# Mutating a minibinder against Myosin-3

The target was the TH1 domain of Myosin-3 from Saccharomyces cerevisiae.

Target sequence: KERRSMSLLGYRAFMGDYLSCNESKTKGSYIRRQVGIKDKVVFSIKGECLHSKFGRSAQRLKKVFILTKKTFYIIGQTREQNAMKYTQDYKIDVGKIKQVSLTNLQDDWMGVILVNSTQPDPLINTPFKTELMTRLKKLNEKIMIKVGPTIEYHKQPNKLHTVRSKISDSAPKYGDIYKSSTIYVRRGHPA

Starting binder: SDDDDNIELVKIPIELAGEVTRHTLIFRRIPDASEEENEIRLGHLLDLILEWTRNKRLEEERRQ

Computed backbone of the complex, before any changes:
Amino acid sequence: KERRSMSLLGYRAFMGDYLSCNESKTKGSYIRRQVGIKDKVVFSIKGECLHSKFGRSAQRLKKVFILTKKTFYIIGQTREQNAMKYTQDYKIDVGKIKQVSLTNLQDDWMGVILVNSTQPDPLINTPFKTELMTRLKKLNEKIMIKVGPTIEYHKQPNKLHTVRSKISDSAPKYGDIYKSSTIYVRRGHPA
Amino acid sequence: SDDDDNIELVKIPIELAGEVTRHTLIFRRIPDASEEENEIRLGHLLDLILEWTRNKRLEEERRQ
Repeated sequence: KERRSMSLLGYRAFMGDYLSCNESKTKGSYIRRQVGIKDKVVFSIKGECLHSKFGRSAQRLKKVFILTKKTFYIIGQTREQNAMKYTQDYKIDVGKIKQVSLTNLQDDWMGVILVNSTQPDPLINTPFKTELMTRLKKLNEKIMIKVGPTIEYHKQPNKLHTVRSKISDSAPKYGDIYKSSTIYVRRGHPA
Repeated sequence: SDDDDNIELVKIPIELAGEVTRHTLIFRRIPDASEEENEIRLGHLLDLILEWTRNKRLEEERRQ
């Protein structure tokens, strides 16, 4: 059975620092130190980000998300020689997040819409999107929450793009994305 | 009423597609409760709204 009910918090716990970034000698603390994050971590998790560069097919890239009181980090990873190297792909001032966009189906996708950024808007995938959204809203009360059949985001700084959501009985239960255009989500059951 | 004096109403604007108009959630914040308790309560409210939107979307899909 999948463990997603905890990520939607139908009962209570926002665990926050799931990667134990604030403890010593953990994988999370290693990542935090390597990318230079010194502030206390209020939320951390592994997930994915949709990446598009130079017009080829979008790719789902594994990322680490780290949130402090002021900053939302999206951390990339690459294998270099003998070790995994972590880099800050995004360092987002929470005060510069304009909107969080979600579909109205049971998927794990969330758009993080930025105010006048030179970077694309991140489209991220995490089973803990409700906790992340709640923590972001607490840190910046001006964030607009949008829930609907589509997610609009800047795929490139000057290129607005719309992702649609559709029900498909053959799709993964919590959604998969096809060519950055459509999130296909299996018909869900009431919670 | 004494209970009303202990509750702070916080307006949270939210846009729910499928209806043309924007909506405002009314979050009943308890000032005497810890920030963690109020954060969890907000999370529960948002979870309920997300569940409602999913159910509405599924109902609309059945009619098509």

All structures and changes in binding described here were computed, not measured.

## A17P+F27Y+T53I

According to the prediction, A17P+F27Y+T53I made the binder worse at holding the target, so the starting design remained the current lead. Binder loop residue A17 had formed a backbone hydrogen bond with target V147. Proline, which lacks an amide hydrogen, lost that bond, a plausible cause of the decline. In the binder's helix, I53 added contact with target N104, while strand position 27 stayed off the interface.

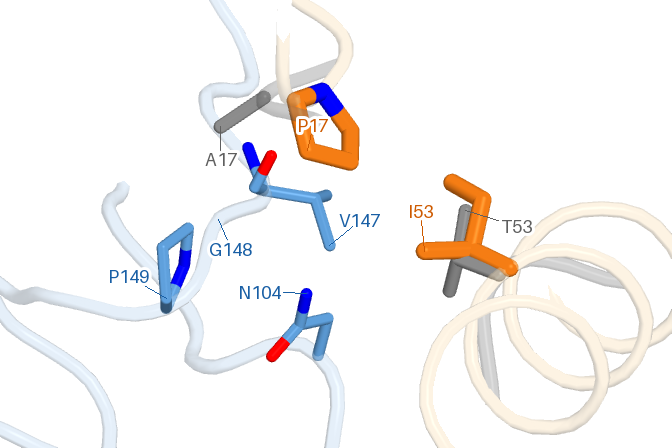
A17P and T53I near target N104, V147, G148 and P149, with old side chains gray, new ones orange and target residues blue. These views use one predicted model apiece and draw its polar contacts as dashes; only those that persist from model to model count as bonds in the text.

## A17G+H44R+T53S

Given A17G+H44R+T53S, the model expected essentially unaltered binding, and the current lead stood. Binder G17 and S53 largely gave up target V147, while R44 formed a salt bridge with target E2. The pose shifted, with binder K11 replacing E15 as the backbone partner of target I145. Gains and losses may have cancelled.

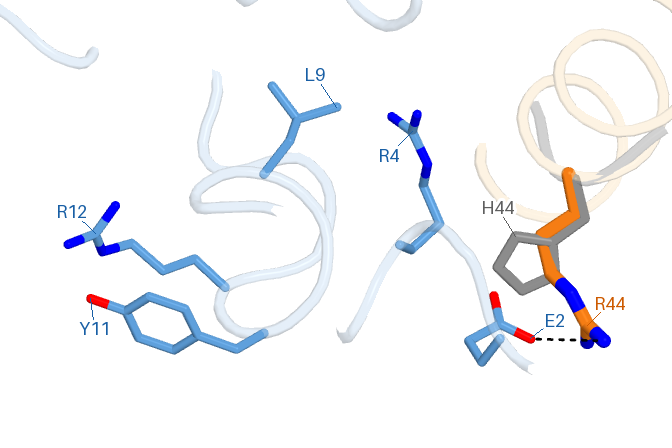
H44R with target E2, R4, L9, Y11 and R12.

## L16Y+R57S+L58Y

Introduced into this binder, L16Y+R57S+L58Y was a large predicted setback and was discarded. Binder L16 had rested against target V147, and helix residue R57 had hydrogen-bonded to target N104 and S165. Serine may be too short to do the same, but the mutant could not be placed reliably, leaving the cause uncertain.

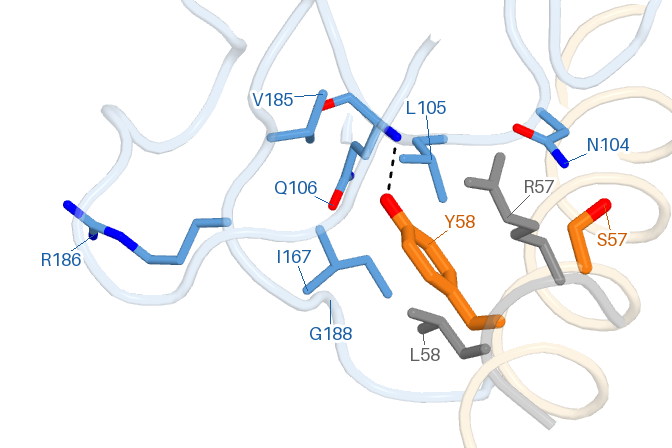
L58Y and R57S with target residues including N104, L105 and I167.

## I12L+P13F+E35W

Introducing I12L+P13F+E35W gave a steep decline in predicted binding, and the current lead was kept. Binder strand residue P13 had touched target M144, and helix residue E35 had paired with target K138, a salt bridge tryptophan cannot make. Without a dependable pose for the mutant, no single mutation could be blamed.

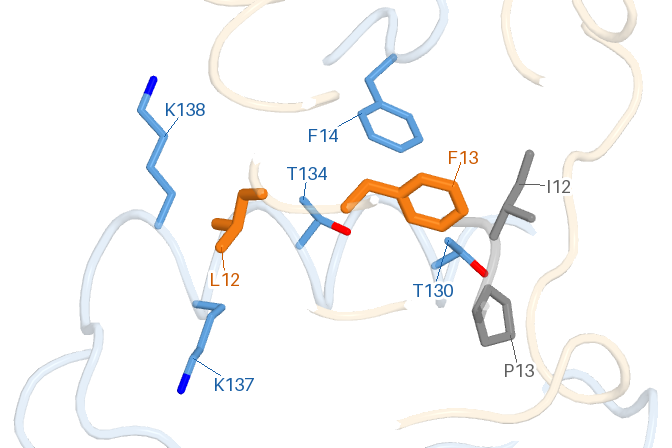
P13F and I12L, with the old binder laid onto the new pose, near target F14, T130, T134, K137 and K138.

## L9D+P13I+R54Y

Swapping in L9D+P13I+R54Y left a far stronger predicted binder, which became the current lead. The binder's first strand shifted along the target's: K11 made a backbone hydrogen bond with target I145, and I13 with I145 and V147, its side chain lying against M144 and K146. Isoleucine favors strands and has the amide hydrogen that proline lacks, which probably helped.

Binder D9 gained a backbone hydrogen bond to target K137. Binder Y54 kept the arginine's contacts with target L105 and Q106 and added a hydrogen bond to the G188 backbone. The three contributions could not be separated.

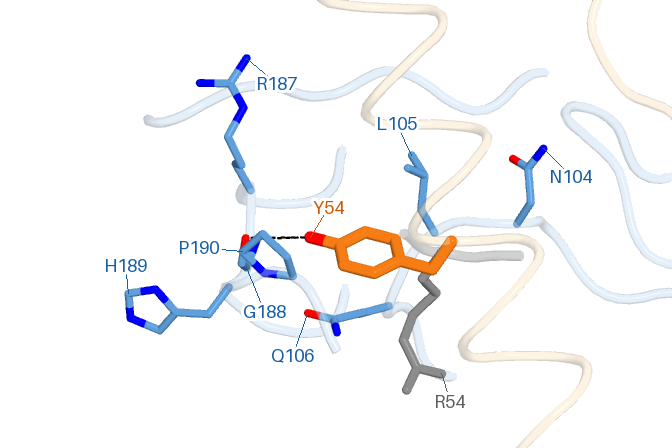
R54Y with target residues including L105, Q106 and G188.

## I12V+H44E+T53A

The modelled grip of the I12V+H44E+T53A mutant tightened slightly, making it the current lead. Binder A53 still reached target V147 despite its small size, V12 stayed marginal, and E44 only grazed target L8, where histidine had rested. These contacts hardly explained the gain, although binder E15 did acquire a salt bridge with target K146.

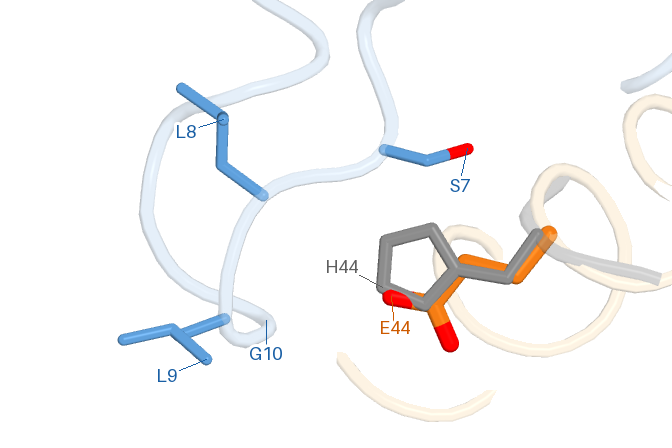
H44E beside target S7, L8, L9 and G10.

## I13W+Y54L+R57D

According to the prediction, I13W+Y54L+R57D made the binder far worse at holding the target, and it was dropped. Binder W13 preserved the strand pairing, but L54 lost the hydrogen bond to target G188. The short D57 kept a bond to target N104 but lost S165 and L105. Its new salt bridge with target R187 apparently did not compensate.

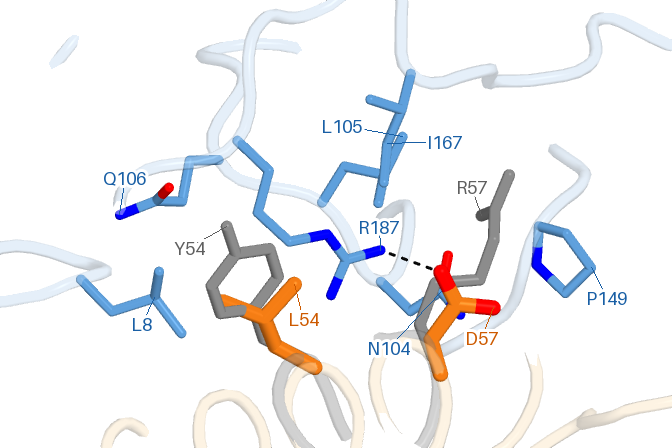
Y54L and R57D with target residues including N104, L105, Q106 and R187.

## E39W+E51I+L58D

Given E39W+E51I+L58D, the model expected greatly diminished binding, so the current lead stayed. Binder E39 had formed salt bridges with R135 and K138 on a target helix. Tryptophan covered both without balancing their charge, which may have been costly. Farther along the binder's helix, positions 51 and 58 left target A191 and P190, with I51 meeting target M6 and S7 and D58 pairing with target R187.

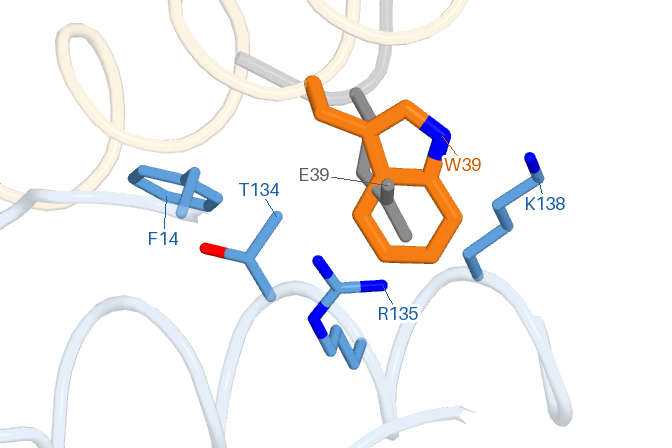
E39W with target F14, T134, R135 and K138.

## E8M+G43F+D47R

Introduced into this binder, E8M+G43F+D47R was a slight predicted improvement and became the current lead. Where glycine had offered no side chain, binder F43 spread across target R12, F14, T130, E131 and T134. Binder M8 lay against target K137 and E141. Binder R47 traded a hydrogen bond to target T130 for one to S7, but approached target R12, whose like charge may have offset some benefit of the added packing.

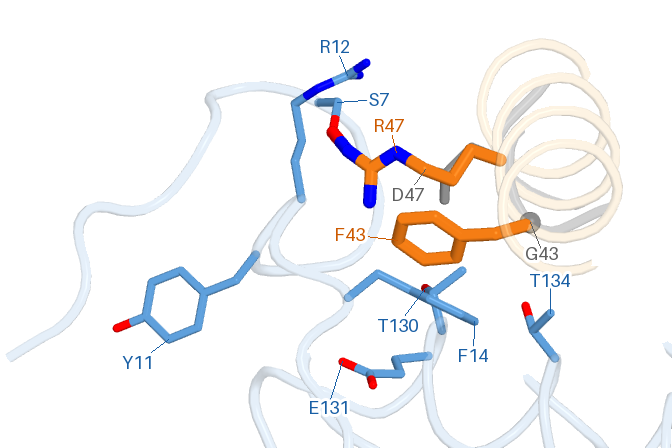
D47R and G43F with target residues including S7, R12, F14 and T130.

## E44H+Y54E+N55D

Introducing E44H+Y54E+N55D gave no clear shift in predicted binding, and it was not adopted. Binder H44 lost the salt bridge with target R12, and D55 lost the hydrogen bond to target A191. Binder E54 replaced the aromatic packing with a salt bridge to target K1 and a hydrogen bond to Q106, suggesting that polar contacts could also serve here.

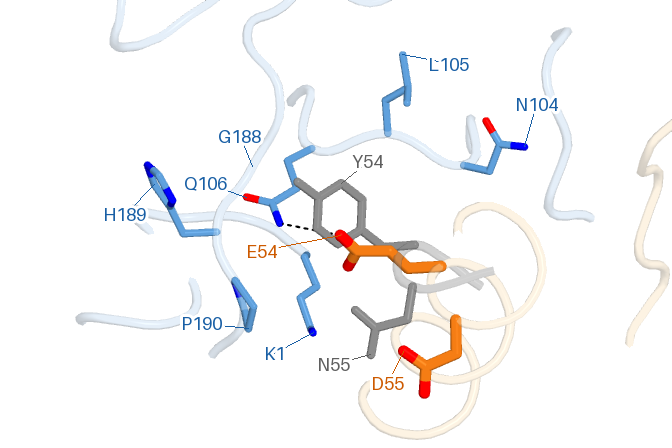
Y54E and N55D with target residues including K1, Q106 and G188.

## D9L+A53T+Y54R

Swapping in D9L+A53T+Y54R left an about equally good predicted binder, so the current lead remained. Binder L9 kept the backbone hydrogen bond to target K137, which evidently did not require aspartate. Binder T53 still met target V147, and R54 retained target L105 and Q106 while hydrogen-bonding to the backbone of target L8 and L105.

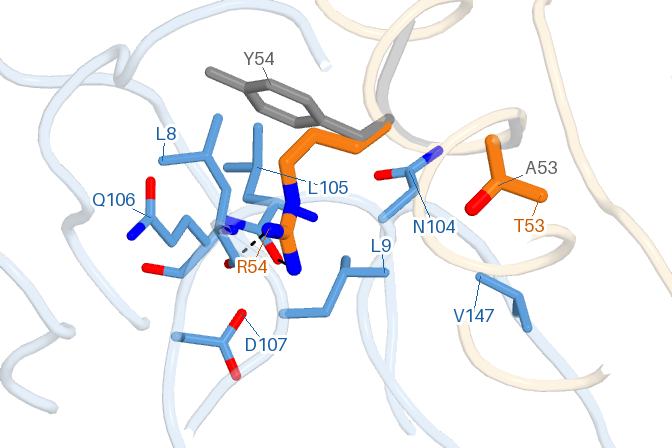
Y54R and A53T with target residues including L8, L105, Q106 and V147.

## I14F+E39T+F43W

The computed grip of the I14F+E39T+F43W mutant neither tightened nor loosened appreciably, and it was set aside. Binder position 14 remained peripheral, and W43 covered much the same patch as phenylalanine. Binder T39 lost the salt bridge with target R135, but binder E36, a helical turn away, took it over, perhaps cushioning the loss.

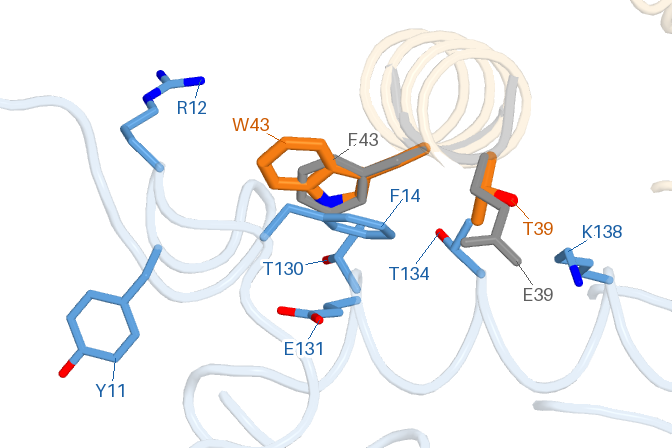
F43W and E39T with target residues including R12, F14, T134 and K138.

## K11R+F43Q+A53S

According to the prediction, K11R+F43Q+A53S made the binder no better or worse at holding the target, leaving the current lead in place. Binder R11 kept the backbone pairing with target I145, and S53 still touched target V147. Binder Q43 contacted target F14, T130 and T134, and its hydrogen bonds to the backbone of G10 and E131 may have made up for the missing ring.

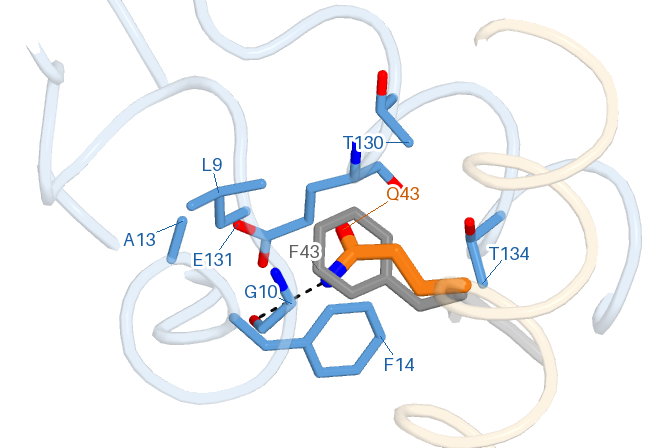
F43Q with target residues including G10, F14, T130 and E131.

## E39D+Y54L+R57L

Given E39D+Y54L+R57L, the model expected diminished binding, and the mutant was dropped. Binder D39 formed a salt bridge with target K138 instead of R135. Both leucines retained some packing, but their side chains could not hydrogen-bond: position 54 lost its bond to target G188, and position 57 its bonds to target N104 and S165. Since the G188 bond had been expendable in other mutants, the loss at position 57 seemed the more serious.

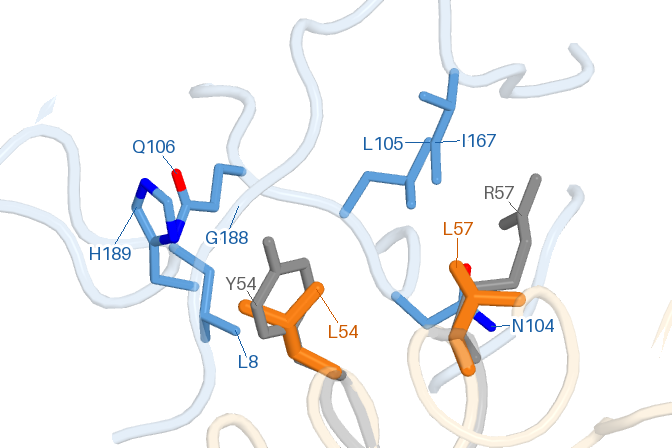
Y54L and R57L with target residues including N104, L105, Q106 and G188.

## M8I+L50R+N55L

Introduced into this binder, M8I+L50R+N55L was predicted to be roughly neutral and was not kept. Binder R50 abandoned the hydrophobic target residues L102 and V147 and hydrogen-bonded to T130, close to the like charge of K129. Binder I8 retained target E141, and L55 moved from target A191 to P190. New contacts from binder S34 and E36 to target R3 may have compensated, but the tolerance was not clearly explained.

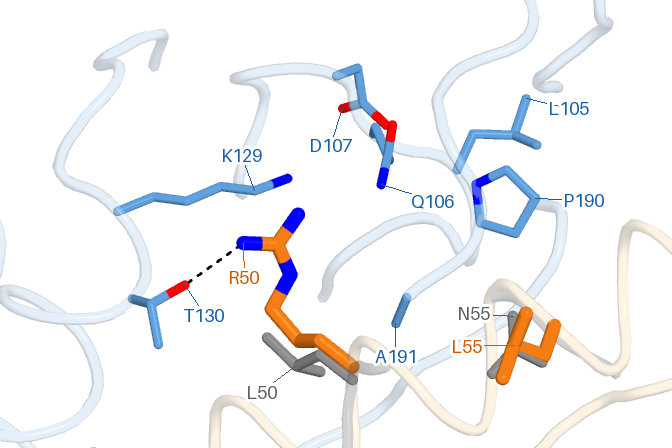
L50R and N55L with target residues including K129, T130, P190 and A191.

## What the target wants from a binder

The best design combined L9D+P13I+R54Y, I12V+H44E+T53A and E8M+G43F+D47R. Its interface was confidently modelled, and its predicted binding was far better than the starting binder's.

Final sequence: SDDDDNIMDVKVIIELAGEVTRHTLIFRRIPDASEEENEIRLFELLRLILEWAYNKRLEEERRQ

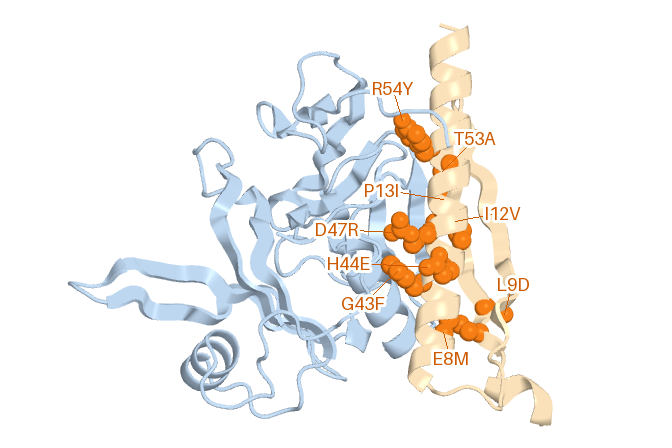
The final complex, with the target pale blue, the binder pale orange and side chains that differ from the start as orange spheres.

Because mutations came in groups, preferences at single positions remain inferences. The predictions favored a binder strand whose backbone paired with target I145 and V147 through positions 11, 13 and 15, with strand-forming isoleucine at 13. Alongside it, they favored a helix presenting leucines at 42, 46 and 50 to the surface formed by target L102, M133, T134, I145 and V147, although one mutant tolerated arginine at 50. They also favored acidic side chains around binder positions 35 to 39, facing target R135 and K138, and a long hydrogen-bond donor, R57, reaching target N104 and S165.

Other binder positions were more permissive: 43 accepted aromatic residues or glutamine, 53 accepted small residues, and 54 accepted tyrosine, glutamate or arginine, all capable of hydrogen bonding. The changes to avoid, seen only in mutants with weaker predicted binding, included replacing R57 or L58, an aromatic residue at 13, proline at 17, tryptophan at 35 or 39, and leucine at 54.